# Notebook: a minibinder on the histidine-rich face of a BolA protein

## The starting design and how it sits

The target is a BolA protein from the Candida/Lodderomyces clade; the sequence may cover only one domain of it.

Target sequence: MFRRCIKSMSTSVSTKGPIETSIANKLTTNFKPTFLEVRNDSHKHAGHHGLRGATNTTESHFFVKMQSEAFNGLNLPSRHRLVYGALDDEFKNHGLHALQMKLKGTNETMN

The binder is a 78-residue minibinder, one long helix followed by a four-stranded sheet.

Starting design: MKTFTEEEIREIIADVLEELGYENAELKKVEQGVDEMGVEYVMLNLRANEEDEILLIEILAWKENGEIKARAGVQIED

This is the structural model for those sequences.
């Protein structure tokens, strides 16, 4: 009896989720970045769920690394506030829970 | 310059920790001021111990339209 190895091709539902897509689109539109990395880190926090009212467990935690002229001359709190403002709907209405950020101006080296 | 009272800071921490699902964290750093756009802010760095992990929590709170808004980032430190 021969063993048959069949690769699954059902990848149409395993692409980026709607929150990751929205984050990337909004950051691109609002900051016109010269570098943008958006990473879903939610799986790292799966054991820490005790959240009242939380319905989103798969797209709750993100890391963003971004370089943009929009950050030139701004201190770190200002940069963070601008990004939080751009993603306000995702935090308020879509279960974005926490966002780790590394934000640089174009006059700075991106580590 | 202090832009937030100690009571406001305690309330911000309590609210954010409750939302994140953590009971306790140690406040490690407070940075507050007014930014280039005139916005009053406080940035808070906290450390929490969860059984086998250390969590680094960064809270930014700011005053907007007579309200305090707060958002957080969480990083696992190994």
């Amino acid at each position: 009896m021969f063993r048959r190895c069949i690769k699954s091709m059902s990848t149409s539902v395993s692409t980026k989720g709607p929150i990751e897509t929205s984050i990337a689109n909004k950051l691109t539109t609002n900051f016109k970045p010269t570098f943008l990395e958006v990473r879903n880190d939610s799986h790292k926090h799966a054991g820490h769920h005790g959240l009242r009212g939380a319905t989103n467990t798969t797209e709750s935690h993100f890391f963003v690394k971004m370089q943009s002229e929009a950050f030139n001359g701004l201190n770190l709190p200002s940069r963070h506030r601008l990004v939080y403002g751009a993603l306000d709907d995702e935090f308020k209405n879509h279960g974005l829970h926490a966002l780790q950020m590394k934000l640089k101006g174009t006059n700075e080296t991106m580590n | 310059m202090k832009t937030f009272t100690e009571e406001e800071i305690r309330e911000i921490i309590a609210d954010v920790l409750e939302e994140l699902g953590y009971e306790n964290a140690e406040l490690k750093k407070v940075e507050q001021g007014v930014d280039e756009m005139g916005v009053e802010y406080v940035m808070l760095n906290l450390r929490a111990n969860e059984e086998d992990e250390i969590l680094l929590i960064e809270i930014l709170a700011w005053k907007e339209n007579g309200e305090i808004k707060a958002r957080a980032g969480v990083q696992i430190e190994d």

Every structure here is computed rather than measured, and the reported gains, losses and neutral effects are likewise computational estimates. Whether any of these designs really binds is unknown.

In the model, the binder's sheet covers a target helix containing P77, S78, R81 and Y84. Binder L60 and W62 form the greasy middle, touching R81 and Y84, while L60 also reaches P77 and H80. Charges frame this patch: binder D35 pairs with target R81, and binder K69 and R71 both pair with target D88. The loop residues E36 and M37 cover target L74 and its neighbors. On the fourth strand, A72 shares a backbone hydrogen bond with target L99, and V74 and I76 rest against target H45. Helix 1 supplies an outer edge, where L20 meets target H97.

## Helix 1 against H97

The first substitution is L20F, on the helix edge. It is expected to reduce affinity, and the incumbent stays. Leucine touches target H97; phenylalanine touches H97 and also A98, so contact is gained locally. Meanwhile, binder M37 loses its contact with target L74. A plausible reading is that the larger ring fits this edge less comfortably than leucine does.

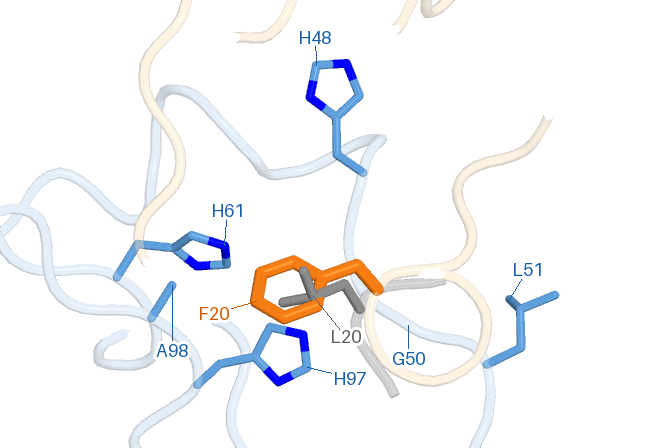
Close-up of L20F, with the old side chain in gray, the new one in orange and target residues, including H97 and A98, in blue. Dashes in these pictures mark polar contacts in a single prediction; the text goes by what most predictions agree on, which may be fewer bonds.

The next design is L20E + E53Y, pairing the same helix position with one on strand 3. The predicted effect is negative. E20 still lies against target H97 and adds a hydrogen bond to it, while Y53, like E53 before it, has only marginal contact with target H48. Binder M37 drops its contact with target L82. Perhaps a charged side chain gives up some of leucine's greasy contact, but the two substitutions are not separated.

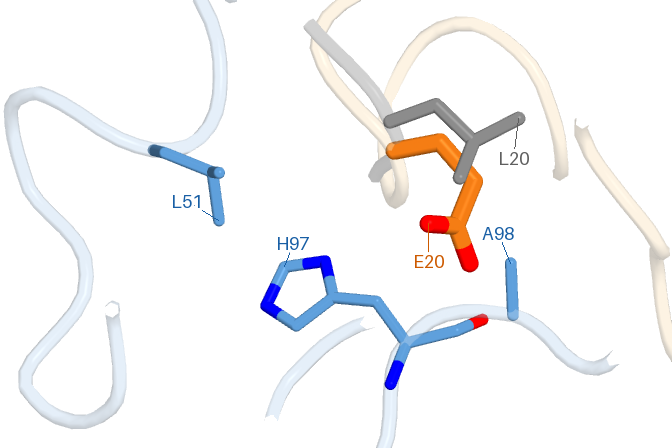
Close-up of L20E, drawn with target residues L51, H97 and A98.

## The loops and the turn into strand 4

Y22Q + E36T + G73N changes two loop positions and one on strand 4. Affinity is predicted to fall. Y22 had contacted and hydrogen-bonded target H48; Q22 holds nothing steadily. T36 keeps E36's contacts with target L74 and N75 and has hydrogen bonds to N75 and S78, some through its own backbone. N73 gains a side-chain hydrogen bond to the backbone of target L99, yet neighboring A72 loses its backbone bond to that same residue. The loss of tyrosine's aromatic surface may contribute, though no single substitution can be blamed.

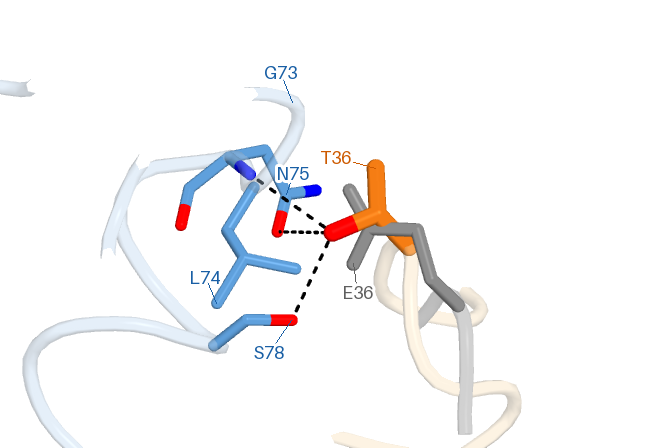
Close-up of E36T, with target residues G73, L74, N75 and S78.

E19S + G73T returns to the helix edge and the same strand 4 glycine. This design is expected to reduce affinity greatly. E19 had a backbone hydrogen bond to target H97, and G73 lay close to Y84, A98, L99 and Q100 with little real contact. With both changed, the model does not settle on a dependable arrangement, so there are no new contacts to interpret. Threonine's added bulk in a tight spot is one possible cause; the serine is another suspect.

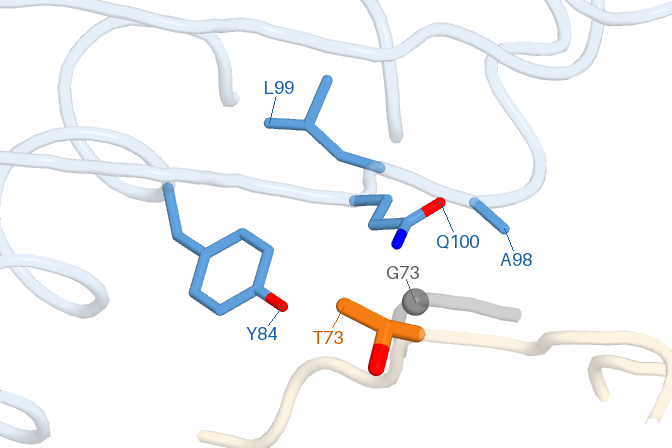
Close-up of G73T, with target residues Y84, A98, L99 and Q100.

## The greasy center over R81 and Y84

W62L stands alone, in the middle of strand 3. The predicted effect is negative. Tryptophan lies across target R81 and Y84, whereas leucine reaches only R81. The nearby loop loosens too: D35 loses its hydrogen bond to target S78, and E36 loses its contact with L74 and its bond to the backbone of N75. The likely reason is that leucine cannot replace tryptophan's broad aromatic surface beside Y84.

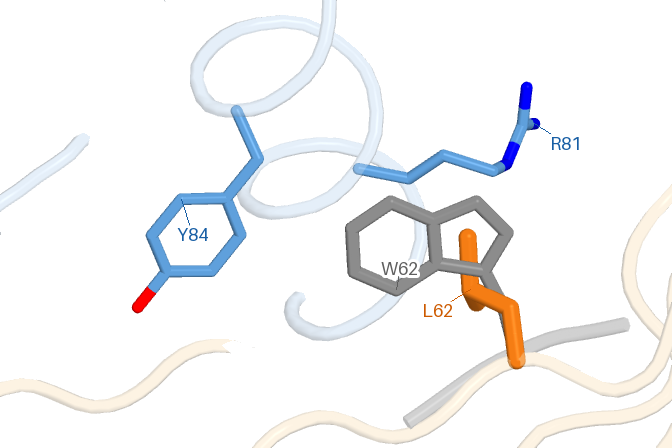
Close-up of W62L, with target residues R81 and Y84.

L20E + L60P + K69R touches the helix edge, the central leucine and a charged strand 4 position. A large loss of affinity is predicted. E20 again hydrogen-bonds target H97. P60 keeps only Y84 of the four target residues that L60 touched, and R69 has no steady partner where K69 had paired with D88. Losing greasy contact and a charge pair together could explain much of the drop, but the shares cannot be assigned.

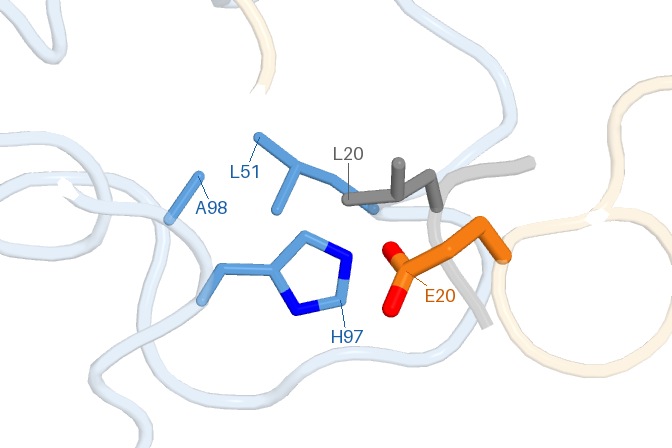
Close-up of L20E from the design L20E + L60P + K69R, with target residues L51, H97 and A98.

Y41W + A72G combines a strand 2 position with the strand 4 residue that faces L99. This one, too, is expected to reduce affinity. Locally little changes: W41 still rests on target P77, as Y41 did, and G72 keeps the backbone hydrogen bond with L99. The visible loss is elsewhere, where binder M37 lets go of target L74 and L82. Glycine's extra flexibility may weaken the strand, but the contacts do not show which substitution matters.

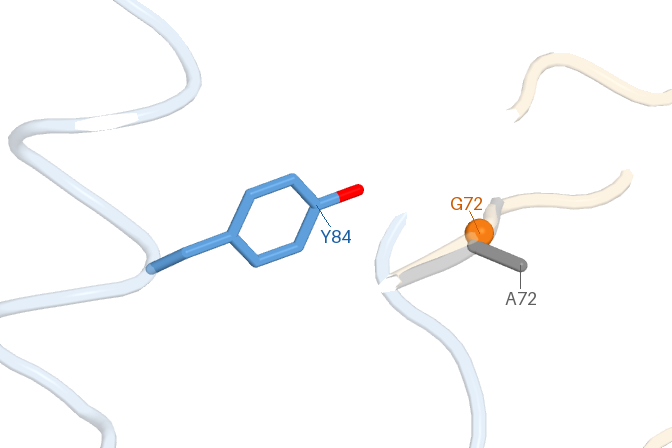
Close-up of A72G, with target residue Y84.

## The histidine side: H45, H48 and H49

E53D shortens an acidic side chain on strand 3. Affinity is predicted to stay about the same, so the incumbent is kept. This is despite visible gains: E53 had only grazed target H48, whereas D53 touches it and forms a hydrogen bond. Binder E50 also gains hydrogen bonds to target H49, and I76 gains contact with H48. Such polar bonds replace bonds to water, which may be why the net change is small.

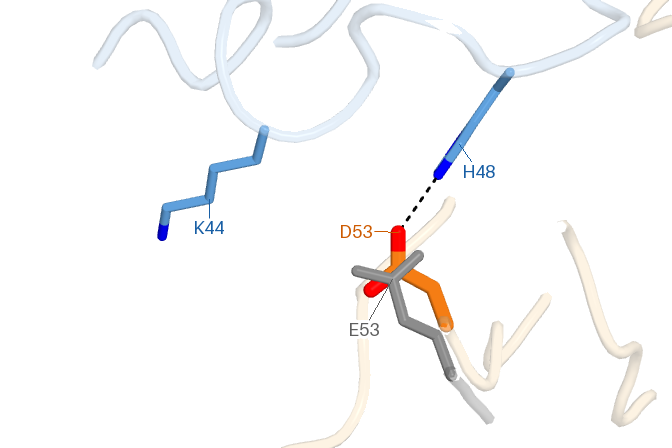
Close-up of E53D, with target residues K44 and H48.

V74I adds one carbon to a greasy strand 4 residue. The predicted effect is neutral. Valine touches target H45; isoleucine touches H45 and A98. The added greasy surface is small, and valine probably already supplies most of what this spot offers.

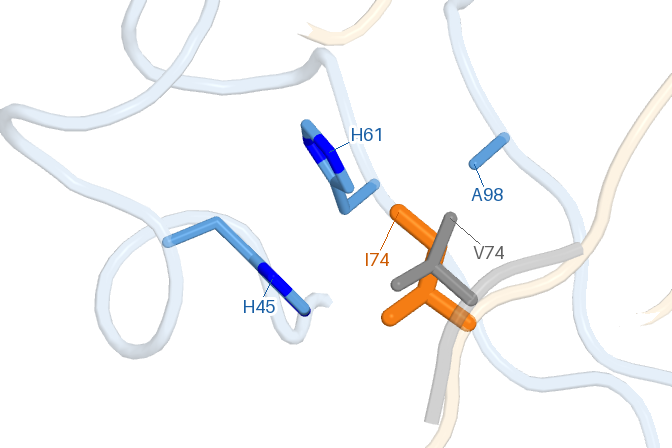
Close-up of V74I, with target residues H45, H61 and A98.

E50L + E53D + L60I changes two acidic residues near the histidines and the central leucine. Affinity is expected to fall steeply. L50 now touches target H48, and D53 again bonds to it. At the center, I60 keeps P77 and H80 but loses R81 and Y84, and M37 loses L82. Isoleucine's different branching may leave the center poorly filled. Since E53D alone is neutral, suspicion falls on the other two substitutions, alone or together.

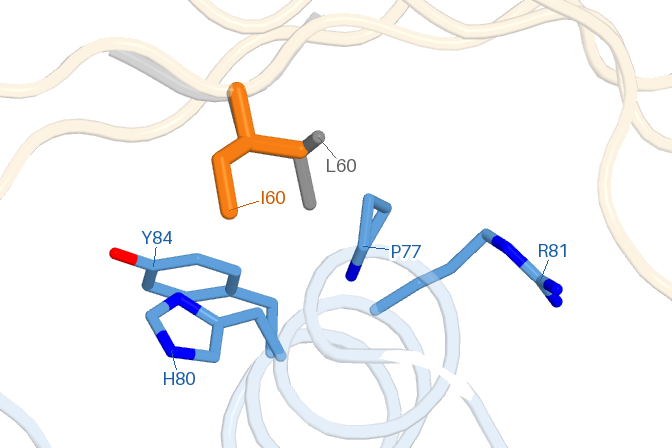
Close-up of L60I, with target residues P77, H80, R81 and Y84.

## Back to the center and the helix edge

L60K tests the central position alone. The predicted effect is strongly negative. Leucine had touched target P77, H80, R81 and Y84; with lysine, no reliable arrangement emerges, so its contacts cannot be read. The probable problem is a positive charge placed in a greasy patch that already holds the positively charged R81.

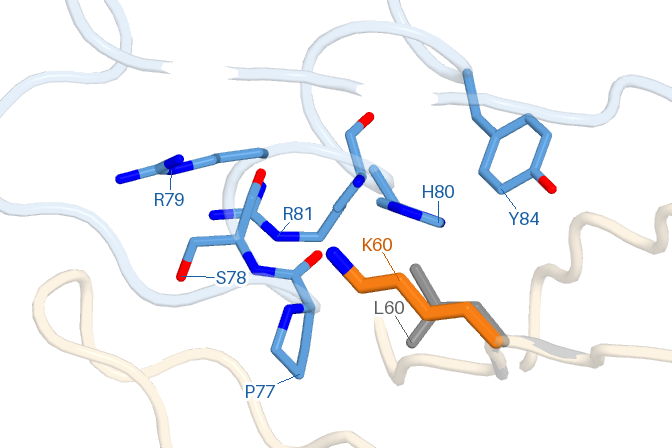
Close-up of L60K, the variant laid onto the incumbent's pose, with target residues P77, S78, R79, H80, R81 and Y84.

L20K + V74N makes one helix and one strand 4 position polar. The design is predicted to bind less well. K20 still touches target H97, adds a side-chain hydrogen bond to its backbone, and shares a backbone-to-backbone bond with G50. N74, however, only grazes H45 and A98, A72 loses its backbone bond with L99, and I76 loses K44. Polar side chains may give up useful greasy contact here, though the pair hides each one's share.

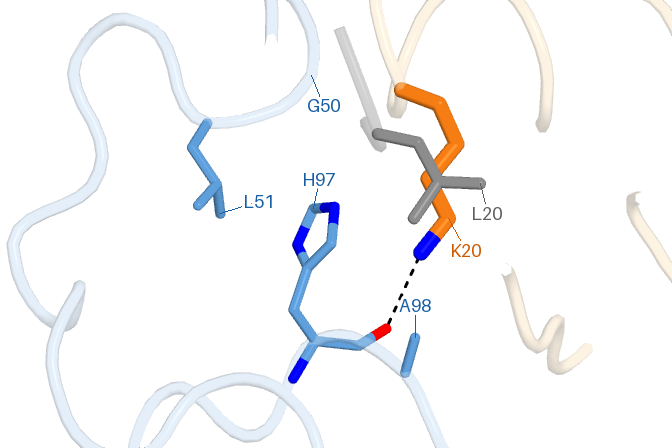
Close-up of L20K, with target residues G50, L51, H97 and A98.

## The outer strands near H45 and H48

E31H + E53Q + L55M spans strands 1 and 3. It is expected to enhance affinity and becomes the new incumbent. The contacts do not explain why. E31 had no steady target partner, and H31 only grazes P77. Q53 sits at the margin of K44 and M55 at the margin of H45, where E53 and L55 had each skirted H48. I76 even loses its contact with H45. Removing two acidic side chains changes the binder's charge, but the trio does not show whether that is the cause.

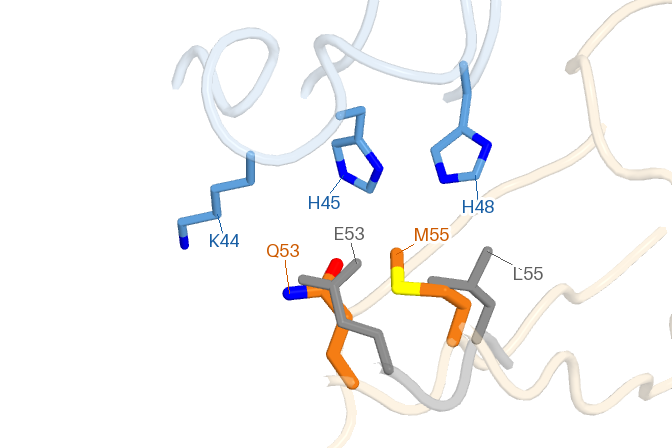
Close-up of L55M and E53Q, with target residues K44, H45 and H48.

## Strand 4 beside A98 and L99

A72P is made on that incumbent. The predicted effect is positive, so proline is carried forward. A72 had only its backbone hydrogen bond with target L99; P72 keeps that bond and adds contact with A98. Proline's rigid ring may also help hold the strand in a suitable shape.

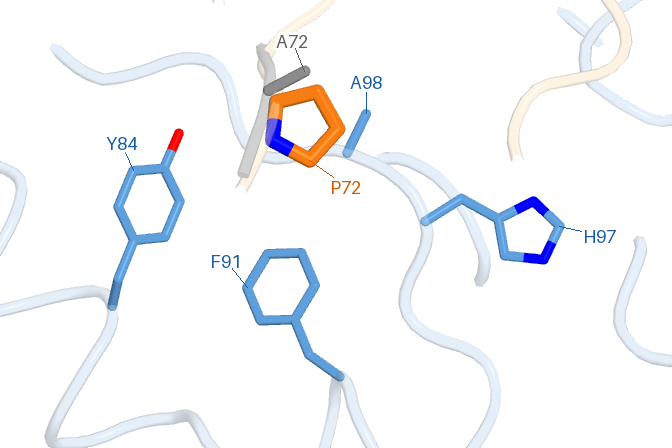
Close-up of A72P, with target residues Y84, F91, H97 and A98.

Q53Y + P72Y puts tyrosine at two positions just altered. Affinity is predicted to drop sharply, and the incumbent stands. Y53 gains contact with target H48, and Y72 keeps both the A98 contact and the L99 bond. Elsewhere, L20 loses H97, K69 loses its charge pair with D88, and M43 shifts from P77 to L76. Bulky rings may push neighboring residues out of place, but which tyrosine does so is unresolved.

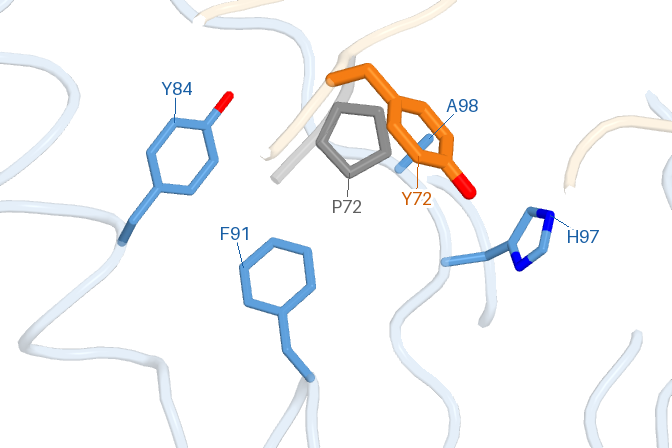
Close-up of P72Y, with target residues Y84, F91, H97 and A98.

## The loop over S78 and the charge at R81

E19L + E36N joins the helix edge to the loop over the target helix. It is expected to enhance affinity and replaces the incumbent. L19, like E19, only grazes target H97. At position 36 the change is clearer: E36 had touched L74 alone, while N36 touches L74 and S78, hydrogen-bonds S78 through both side chain and backbone, and bonds to the backbone of N75. There are costs, as D35 trades its hydrogen bond to S78 for simple contact and L60 loses P77. A short, neutral amide may suit this polar spot, but leucine's share is unknown.

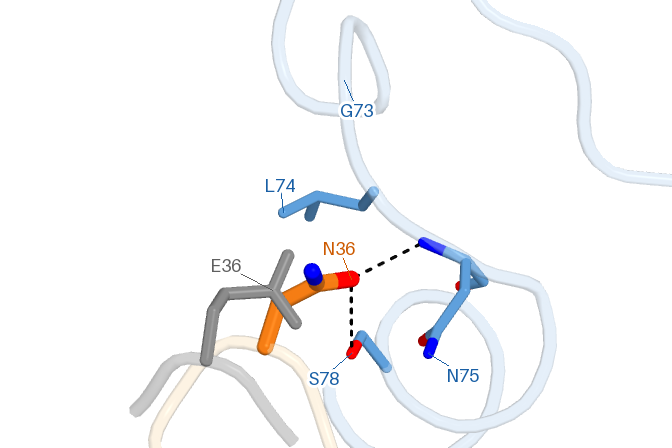
Close-up of E36N, with target residues G73, L74, N75 and S78.

L19M + D35N revisits the helix edge and the acidic residue on strand 1. A severe loss of affinity is predicted, and the incumbent remains. L19 had little contact to lose, but D35 touched target S78 and formed a charge pair with R81. The model finds no dependable arrangement for the variant. Asparagine carries no charge to pair with R81, a likely contributor, although methionine's part is not isolated.

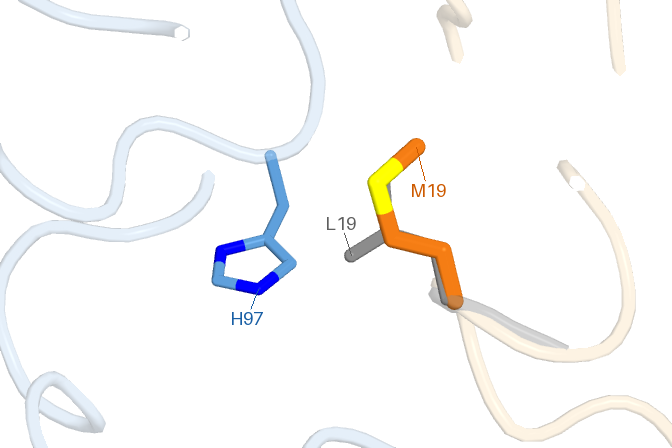
Close-up of L19M, the variant laid onto the incumbent's pose, with target residue H97.

## The design that stands at the end

The best design overall is the one carrying E19L, E31H, E36N, E53Q, L55M and A72P. Its predicted improvement over the starting design is large.

Final design: MKTFTEEEIREIIADVLELLGYENAELKKVHQGVDNMGVEYVMLNLRANEEDQIMLIEILAWKENGEIKARPGVQIED

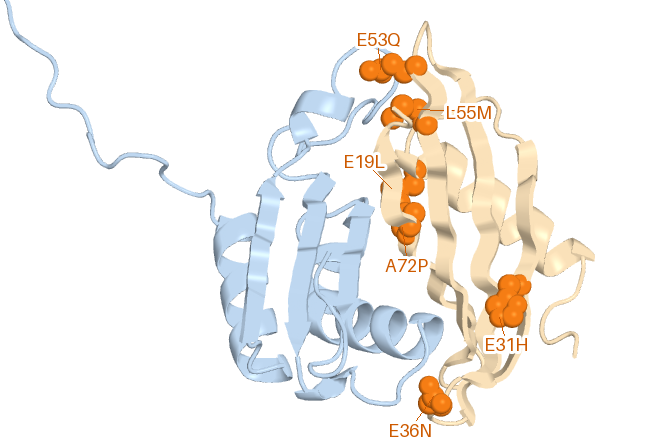
The whole final complex, target in pale blue and binder in pale orange, with the side chains that differ from the start shown as orange spheres.

## What this target wants from a binder

The predictions favor a greasy center with charges around it. Position 60 wants leucine: lysine alone is sharply unfavorable, and proline and isoleucine appear only in designs that fare far worse. Position 62 favors tryptophan, whose flat surface spans target R81 and Y84 where leucine falls short.

Around that center, an acid at position 35 suits R81, and K69 and R71 suit D88. The support is less direct: D35N and K69R were tried only in combinations, and R71 was never changed.

At position 72, proline is favored over alanine on its own evidence. Glycine and tyrosine there belong to losing pairs, so their own effects remain open. Position 74 accepts valine or isoleucine equally, while asparagine appears only in a weaker pair. Leucine at position 20 is preferred to phenylalanine, and the polar replacements bring no predicted gain in the combinations tried, even when they bond to H97.

In the loop, asparagine at position 36 looks promising over L74, N75 and S78, with the caution that it arrived alongside E19L. Threonine makes similar bonds in a losing trio, so hydrogen bonds alone do not settle the matter. Near the histidines, new contacts are a poor guide: E53D gains several and is predicted neutral.

The broad advice is to protect the greasy center and its charge pairs, avoid placing a positive charge beside R81, and test changes singly wherever a combination leaves the cause uncertain.